Engineer: The target is a bacterial TraR/DksA family transcriptional regulator: MKKYEAIRQKLLQRRELLVKRMQEIAQQQQRAEGPLSQDFAEQATEREHEEVLDALGEAGRLELSQINRTLERIDSDEYGICAECGEPIAEARLEVLPNSEYCISCAERHDH

The starting design is a 75-residue minibinder: SRLRRLARRILRRMSRRQLRRLAKLLQYQGSATIKVPGIVFIVAELEDDGENVTVTILDRDDDVDSIIIPLSALQ

The two are predicted to dock like this:
């Protein structure tokens, strides 16, 4: 729908960036599968790096899922309407949190 | 300036590990959203200079404000 076209385009650009970054994370994780260093200090650093890659991977996958769901809601004319109560979601809320599915009142009950 | 003070307070209460994770997310993906108890949200976005972060806060009344901090403050 044309009303939310600017948000749609921002989400598409964000999705493209995340897909590219997720591919880079996967490549770095493949390189990290090599043998660990014999030095304990180097092993600790390698483990911290692996934890960061894992965290980045999980955050990216979660956001990609949210973006795809939001794009579906835009395409089906459901975007901007609270999925629980049917009231409009505040424009300020959509601008800051484009993936919002609930108005502020209902979001408290779905806080997860 | 109430929301700006709240945003700064939230950032100060984050652990060093949480701050480093936020900094890495910003450097890698450009932005991150933090859900804070009480239905308050912080959206952090790395500026084009790669050195400053715009931190936008949305409170429980859907009021919005922002602050700018250096990325180094998260490291």
């Amino acid at each position: 729908m044309k009303k939310y076209e600017a948000i749609r385009q921002k989400l598409l650009q964000r999705r493209e960036l995340l897909v590219k970054r997720m591919q880079e994370i996967a490549q770095q994780q493949q390189r990290a599968e090599g043998p660990l260093s014999q030095d304990f200090a180097e092993q600790a650093t390698e483990r911290e790096h692996e934890e960061v890659l894992d965290a980045l991977g999980e955050a990216g996958r979660l956001e990609l899922s949210q973006i795809n769901r939001t794009l579906e809601r835009i395409d089906s004319d459901e975007y901007g309407i609270c999925a629980e109560c049917g009231e409009p979601i505040a424009e300020a809320r959509l601008e800051v949190l484009p993936n919002s599915e609930y108005c502020i009142s209902c979001a408290e009950r779905h806080d997860h | 300036s109430r929301l700006r003070r709240l945003a700064r307070r939230i950032l100060r209460r984050m652990s060093r590990r949480q701050l480093r994770r936020l900094a890495k997310l910003l450097q890698y993906q450009g932005s991150a959203t933090i859900k804070v108890p009480g239905i308050v949200f912080i959206v952090a976005e790395l500026e084009d200079d790669g050195e400053n972060v715009t931190v936008t806060i949305l409170d429980r009344d859907d009021d919005v404000d922002s602050i700018i901090i250096p990325l180094s403050a998260l490291q």

How does it sit?

Analyst: All structures and binding outcomes here are computed predictions, not measurements. The binder's second helix lies against target helices, with R21 on target A55, K24 on V52, L25 on L56, Y28 on R21, I25 and L56, and Q29 on L18. Its strands cover another patch: binder F41, V43, T56, L58 and V64 gather around target V96 and L97, while I39 meets I104 and E108. Binder K35 and D62 form salt bridges with target D111 and R93, respectively.

Engineer: Each step starts from the best design so far. Does Y28->Q with F41->L enhance binding?

Analyst: No, it greatly reduces predicted binding. Binder Y28 packs against the target helices and hydrogen-bonds to target R21 and E24, while F41 rests on target L97. Removing both rings may cost packing, but the variant has no reliable pose, and neither replacement can be blamed alone.

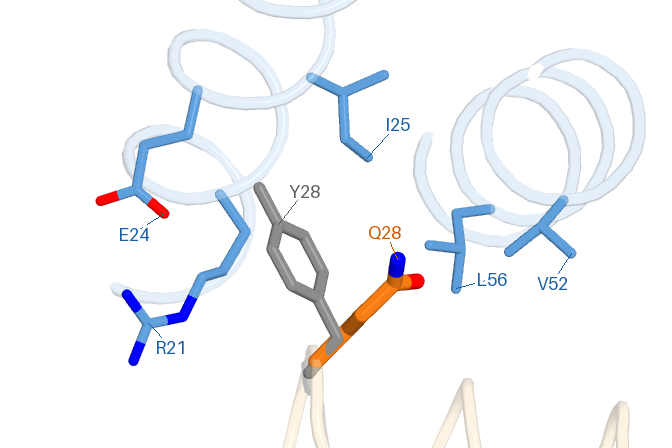
Y28->Q laid onto the earlier pose, with the old side chain gray, the new one orange, and target R21, E24, I25 and L56 blue. The close-ups each come from a single predicted structure, whose polar contacts are dashed; some don't hold up in repeat predictions, and the text doesn't count them.

Engineer: Would L58->F be preferred over the starting design?

Analyst: No, the start is predicted to bind far better. Binder L58 fits against target R93, V96 and L97. Phenylalanine is also hydrophobic, so its larger, rigid ring may be the problem, though the variant cannot be placed with confidence.

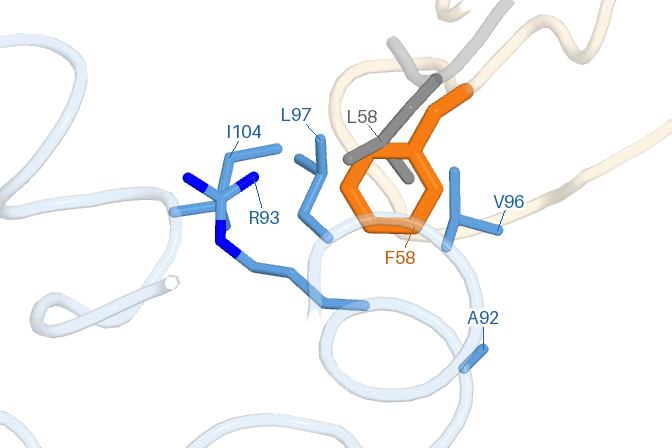
L58->F beside target R93, V96 and L97.

Engineer: Can I39->V together with L58->F be regarded as beneficial?

Analyst: No, the pair is predicted to be strongly detrimental. Valine shortens the binder side chain that meets target I104 and E108, and no dependable pose emerges. L58->F alone already brings a large loss, so the valine's own effect is unclear.

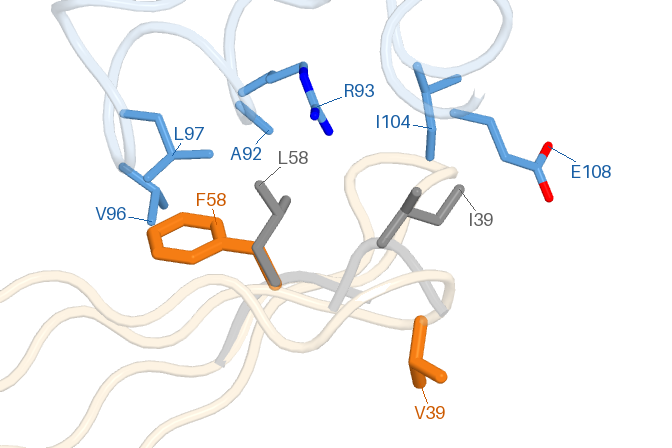
I39->V and L58->F overlaid on the earlier pose, with target R93, V96, L97, I104 and E108.

Engineer: Good or bad for binding: R21->F in the binder's second helix?

Analyst: Good, with a large predicted gain, and it is carried forward. Arginine packs against target A55, whereas phenylalanine reaches both A55 and L56. An uncharged ring probably suits this nonpolar surface better than a flexible, charged side chain.

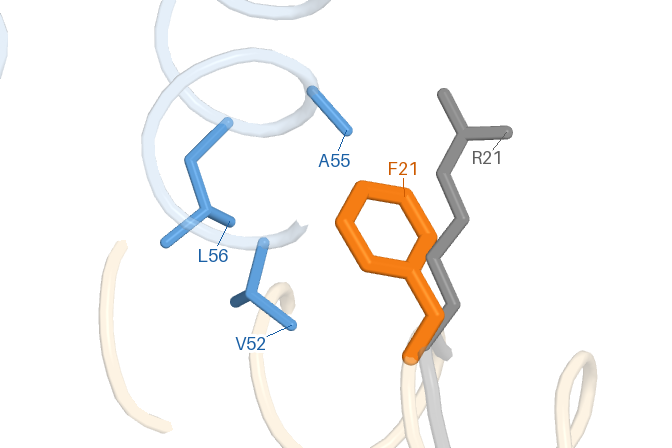
R21->F beside target V52, A55 and L56.

Engineer: Do I39->G and F41->Y make this a better binder?

Analyst: Yes, in the prediction they do, and both are kept. In the binder's second strand, glycine gives up packing on target I104 and only grazes E108, while tyrosine retains the contact with target L97. Its hydroxyl may offer a polar interaction near target D111, but the pair does not reveal which replacement helps.

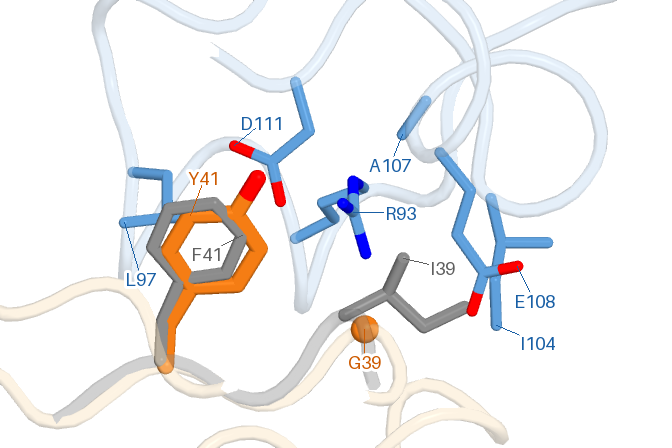
I39->G and F41->Y with target L97, I104, E108 and D111.

Engineer: Does Y28->R with Q29->R enhance binding?

Analyst: No, computed binding falls sharply. These replacements remove the binder's ring on target R21, I25 and L56 and its glutamine on target L18. Added positive charges might be repelled by target R14 and R21, although the new pose is too uncertain to confirm that.

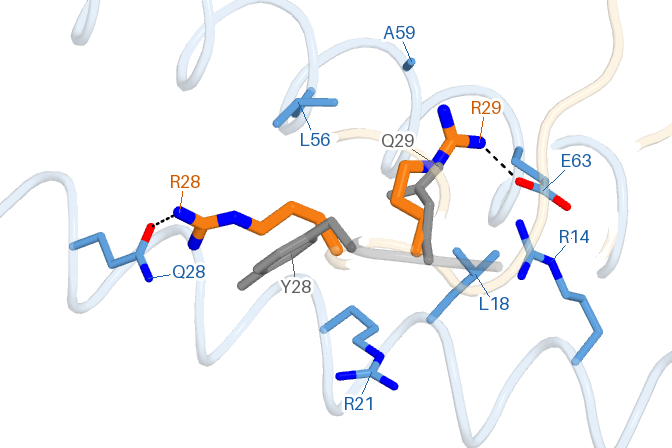
Y28->R and Q29->R near target R14, L18, R21 and L56.

Engineer: Would T33->I with L58->K be preferred?

Analyst: No, the best design so far is expected to bind much better. Binder T33, in the first strand, only brushes target L97, while L58 packs against R93, V96 and L97. Lysine would bring a positive charge beside an arginine and nonpolar side chains. That is a plausible cause, but it is not isolated, and the pose is unresolved.

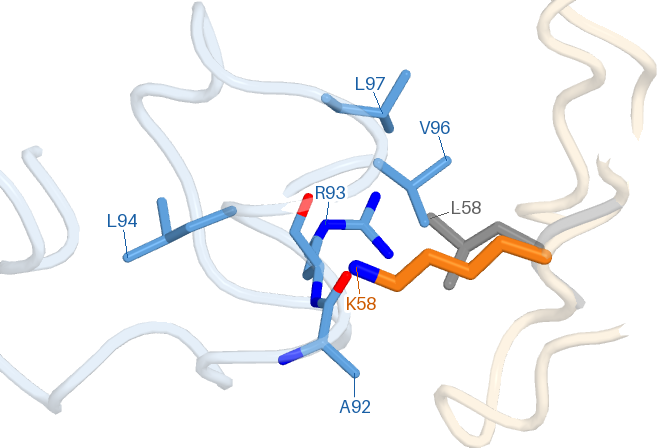
L58->K laid onto the earlier pose beside target R93, V96 and L97.

Engineer: Can R60->Y be considered beneficial?

Analyst: No, it is inconsequential for predicted binding and is not kept. This binder loop position only skims target I104 with either side chain, so the ring apparently finds little to pack against.

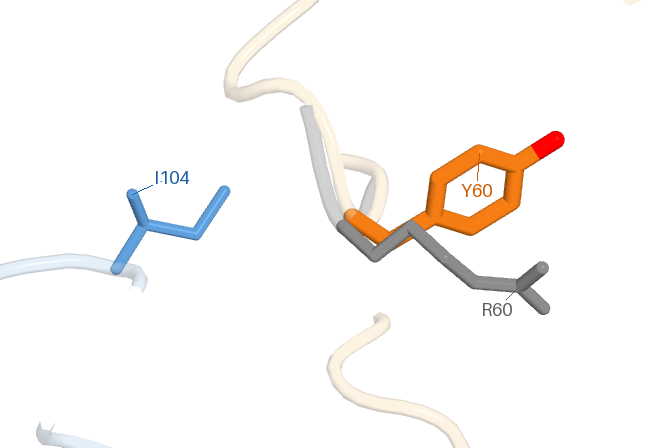
R60->Y near target I104.

Engineer: Is K35->Q with L58->R good or bad for binding?

Analyst: Bad, by a wide predicted margin. Glutamine lacks the charge for binder K35's salt bridge to target D111, and arginine puts a charge where leucine meets target R93, V96 and L97. Either could hurt, and there is no trustworthy pose to separate them.

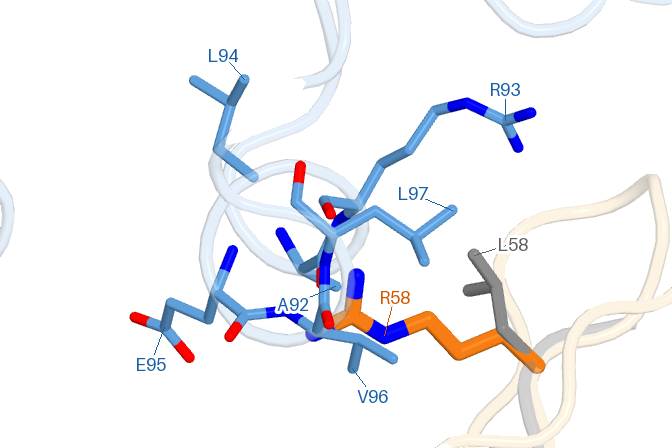
L58->R overlaid on the earlier pose near target R93, E95, V96 and L97.

Engineer: Do F21->E and D62->I make a better binder?

Analyst: No, a far worse one in the prediction. Glutamate replaces the binder's ring on target A55 and L56 with a charge. In the fourth strand, isoleucine cannot reproduce D62's salt bridge to target R93. The variant's placement is uncertain, but both changes look chemically mismatched.

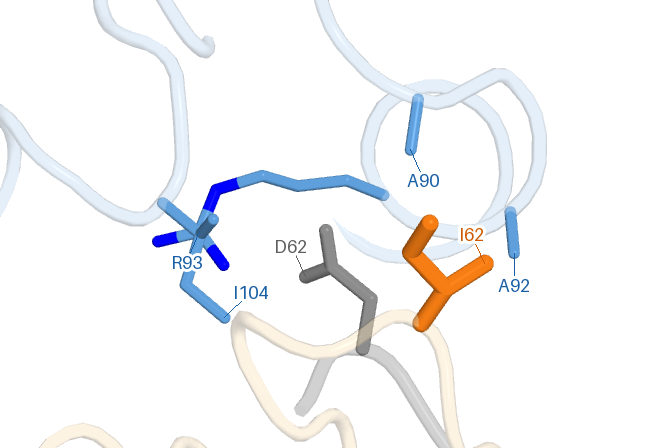
D62->I laid onto the earlier pose beside target A90, R93 and I104.

Engineer: Does G30->A with D61->L enhance binding?

Analyst: No, modelled binding is essentially unaltered, and neither is kept. Both lie in binder loops. Alanine retains a faint touch on target R14 and adds one on L17, while position 61 still just grazes target I104. Such marginal contacts probably contribute little.

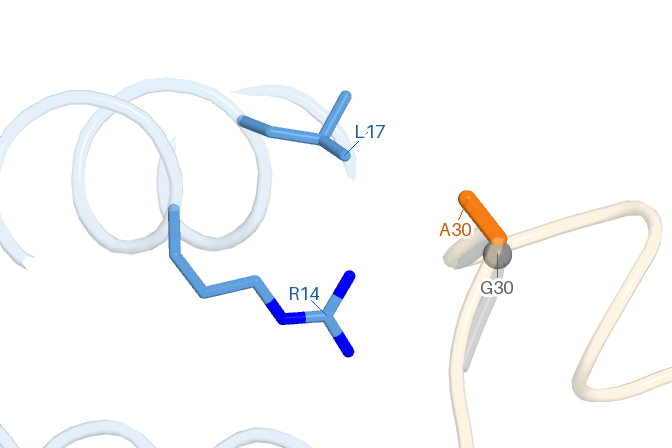
G30->A near target R14 and L17.

Engineer: Would R60->N with D62->W be preferred?

Analyst: No, the best design so far has much stronger predicted binding. Binder R60 hardly reaches target I104, but D62 packs against A90, R93 and I104 and pairs with R93's charge. No convincing pose emerges. Both variants lacking this aspartate fare badly, which suggests it matters, though each carries another replacement.

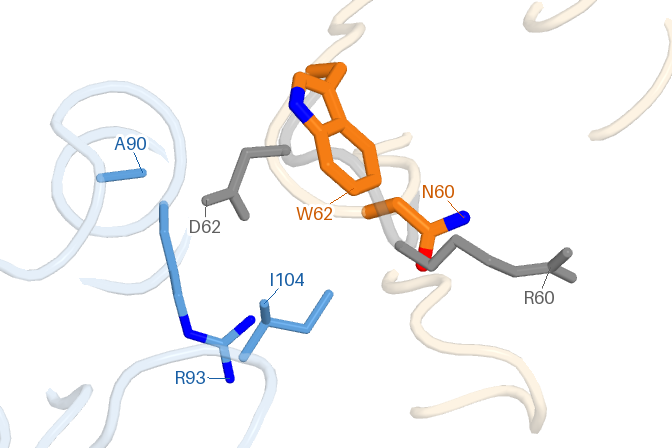
R60->N and D62->W with target A90, R93 and I104.

Engineer: Can L58->R on its own be regarded as beneficial?

Analyst: No, it is predicted to be highly detrimental, even with binder K35 intact. Leucine's packing against target R93, V96 and L97 gives way to an uncertain pose. Taken with the phenylalanine and lysine variants, this suggests the site needs both nonpolar character and a leucine-like shape.

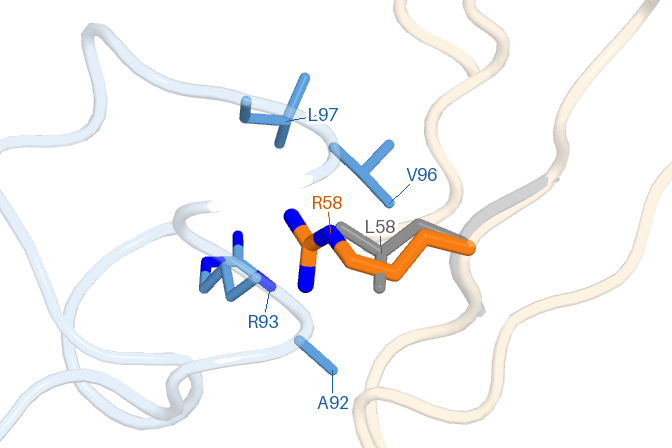
L58->R placed on the earlier pose among target A92, R93, V96 and L97.

Engineer: Good or bad for binding: Y28->Q with Q29->F?

Analyst: Good. Predicted binding improves, and both are carried forward. Binder Q28 keeps contact with target R21 and I25 but loses tyrosine's contacts with E24 and L56. F29 retains the backbone hydrogen bond to target R14 and the packing on L18, and also reaches R21, M22, I25, L56 and G60. Elsewhere, binder D62 loses target A90. The new ring may more than repay the old one's loss by filling a largely nonpolar patch, though its effect is not isolated.

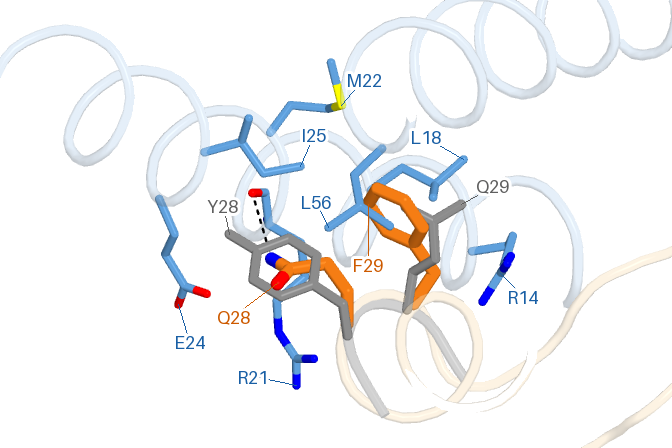
Y28->Q and Q29->F among target R14, L18, R21, M22, I25 and L56.

Engineer: Does L25->M make this a better binder?

Analyst: No, it is predicted to be about the same, so leucine stays. Methionine on the binder helix keeps target L56 and adds A59. Its greater flexibility may offset the extra contact.

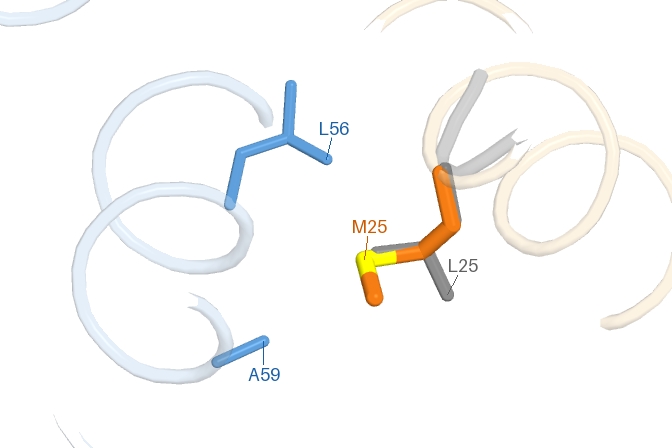
L25->M beside target L56 and A59.

Engineer: Does Q28->M with T33->I enhance binding?

Analyst: No, computed binding hardly changes, and neither is kept. Binder M28 still packs against target R21 and I25 but drops the hydrogen bond to R21's backbone. Binder I33 settles against target L97, while L58 and D62 regain target V96 and A90, respectively. The gains and the loss may cancel.

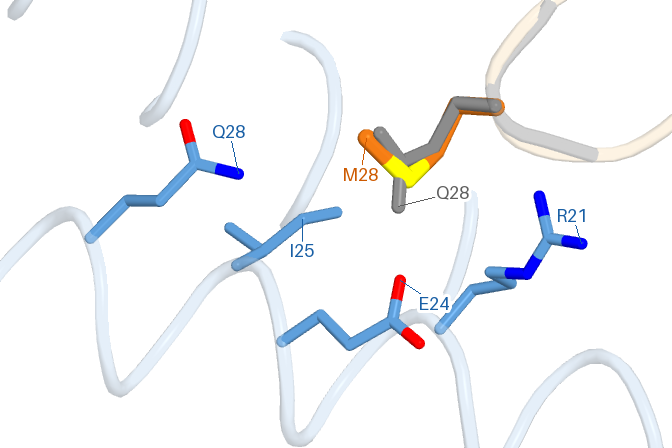
Q28->M near target R21, E24 and I25.

Engineer: Would V43->W be preferred?

Analyst: No, the best design so far is predicted to bind far better. Binder V43, in the second strand, now only brushes target V96 and L97. Tryptophan grazes just V96, and binder D62 loses its packing on target R93. The bulky ring may shift how the sheet sits, but the local contacts hardly explain so large a loss.

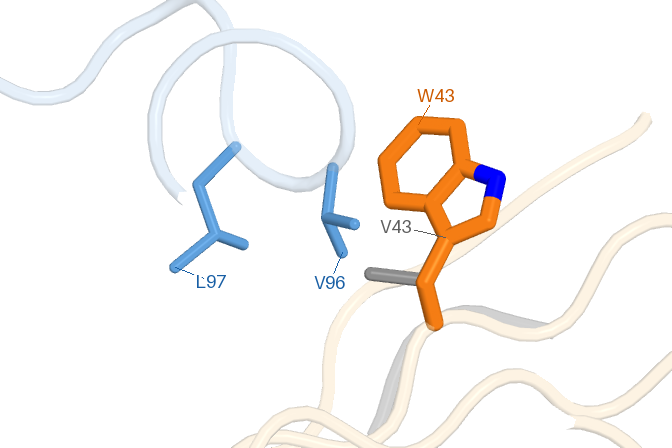
V43->W beside target V96 and L97.

Engineer: Can S31->Y be regarded as beneficial?

Analyst: No, its predicted effect is negligible, so serine stays. In the binder's first strand, tyrosine trades hydrogen bonds to target R14 for packing on R14 and E63 and a hydrogen bond to E63. Binder E45 gains a salt bridge to target R14, but binder Q28 loses its packing on target R21 and I25 and its bond to R21's backbone. It looks like an even exchange.

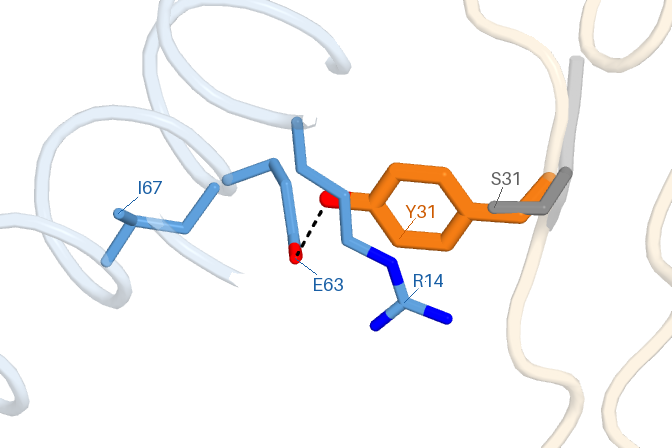
S31->Y with target R14, E63 and I67.

Engineer: Which design ranks highest overall?

Analyst: The one carrying R21->F, Y28->Q, Q29->F, I39->G and F41->Y, which has a confidently modelled interface and is predicted to bind far better than the start: SRLRRLARRILRRMSRRQLRFLAKLLQQFGSATIKVPGGVYIVAELEDDGENVTVTILDRDDDVDSIIIPLSALQ

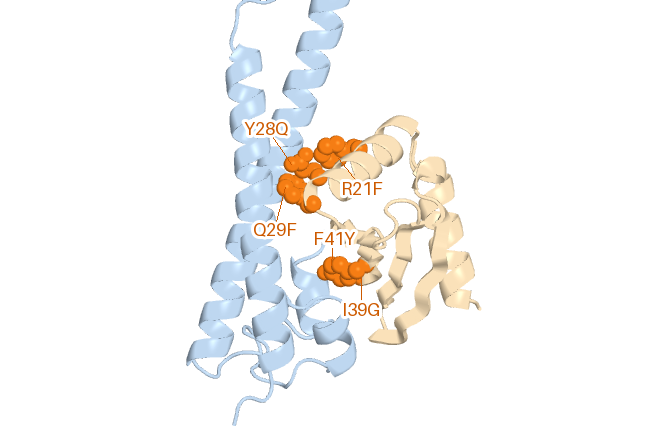
The whole final complex, with the target pale blue, the binder pale orange and side chains that differ from the start as orange spheres.

Engineer: What does this target want from a binder?

Analyst: On the binder helix, the predictions favor nonpolar side chains around target L56: F21, which also covers A55, leucine or methionine at 25, and F29, which reaches L18, M22 and I25. Alongside F29, position 28 accepts glutamine or methionine.

On the binder strands, they favor leucine at 58 against target R93 and L97, a small side chain at 43, and probably aspartate at 62 to pair with target R93. Binder Y41, which arrives together with G39, rests on target L97 and hydrogen-bonds to D111.

They disfavor phenylalanine or positive charge at binder position 58, tryptophan at 43, and paired arginines at 28 and 29. Larger nonpolar or aromatic side chains at loop positions 30, 60 and 61 bring no predicted gain.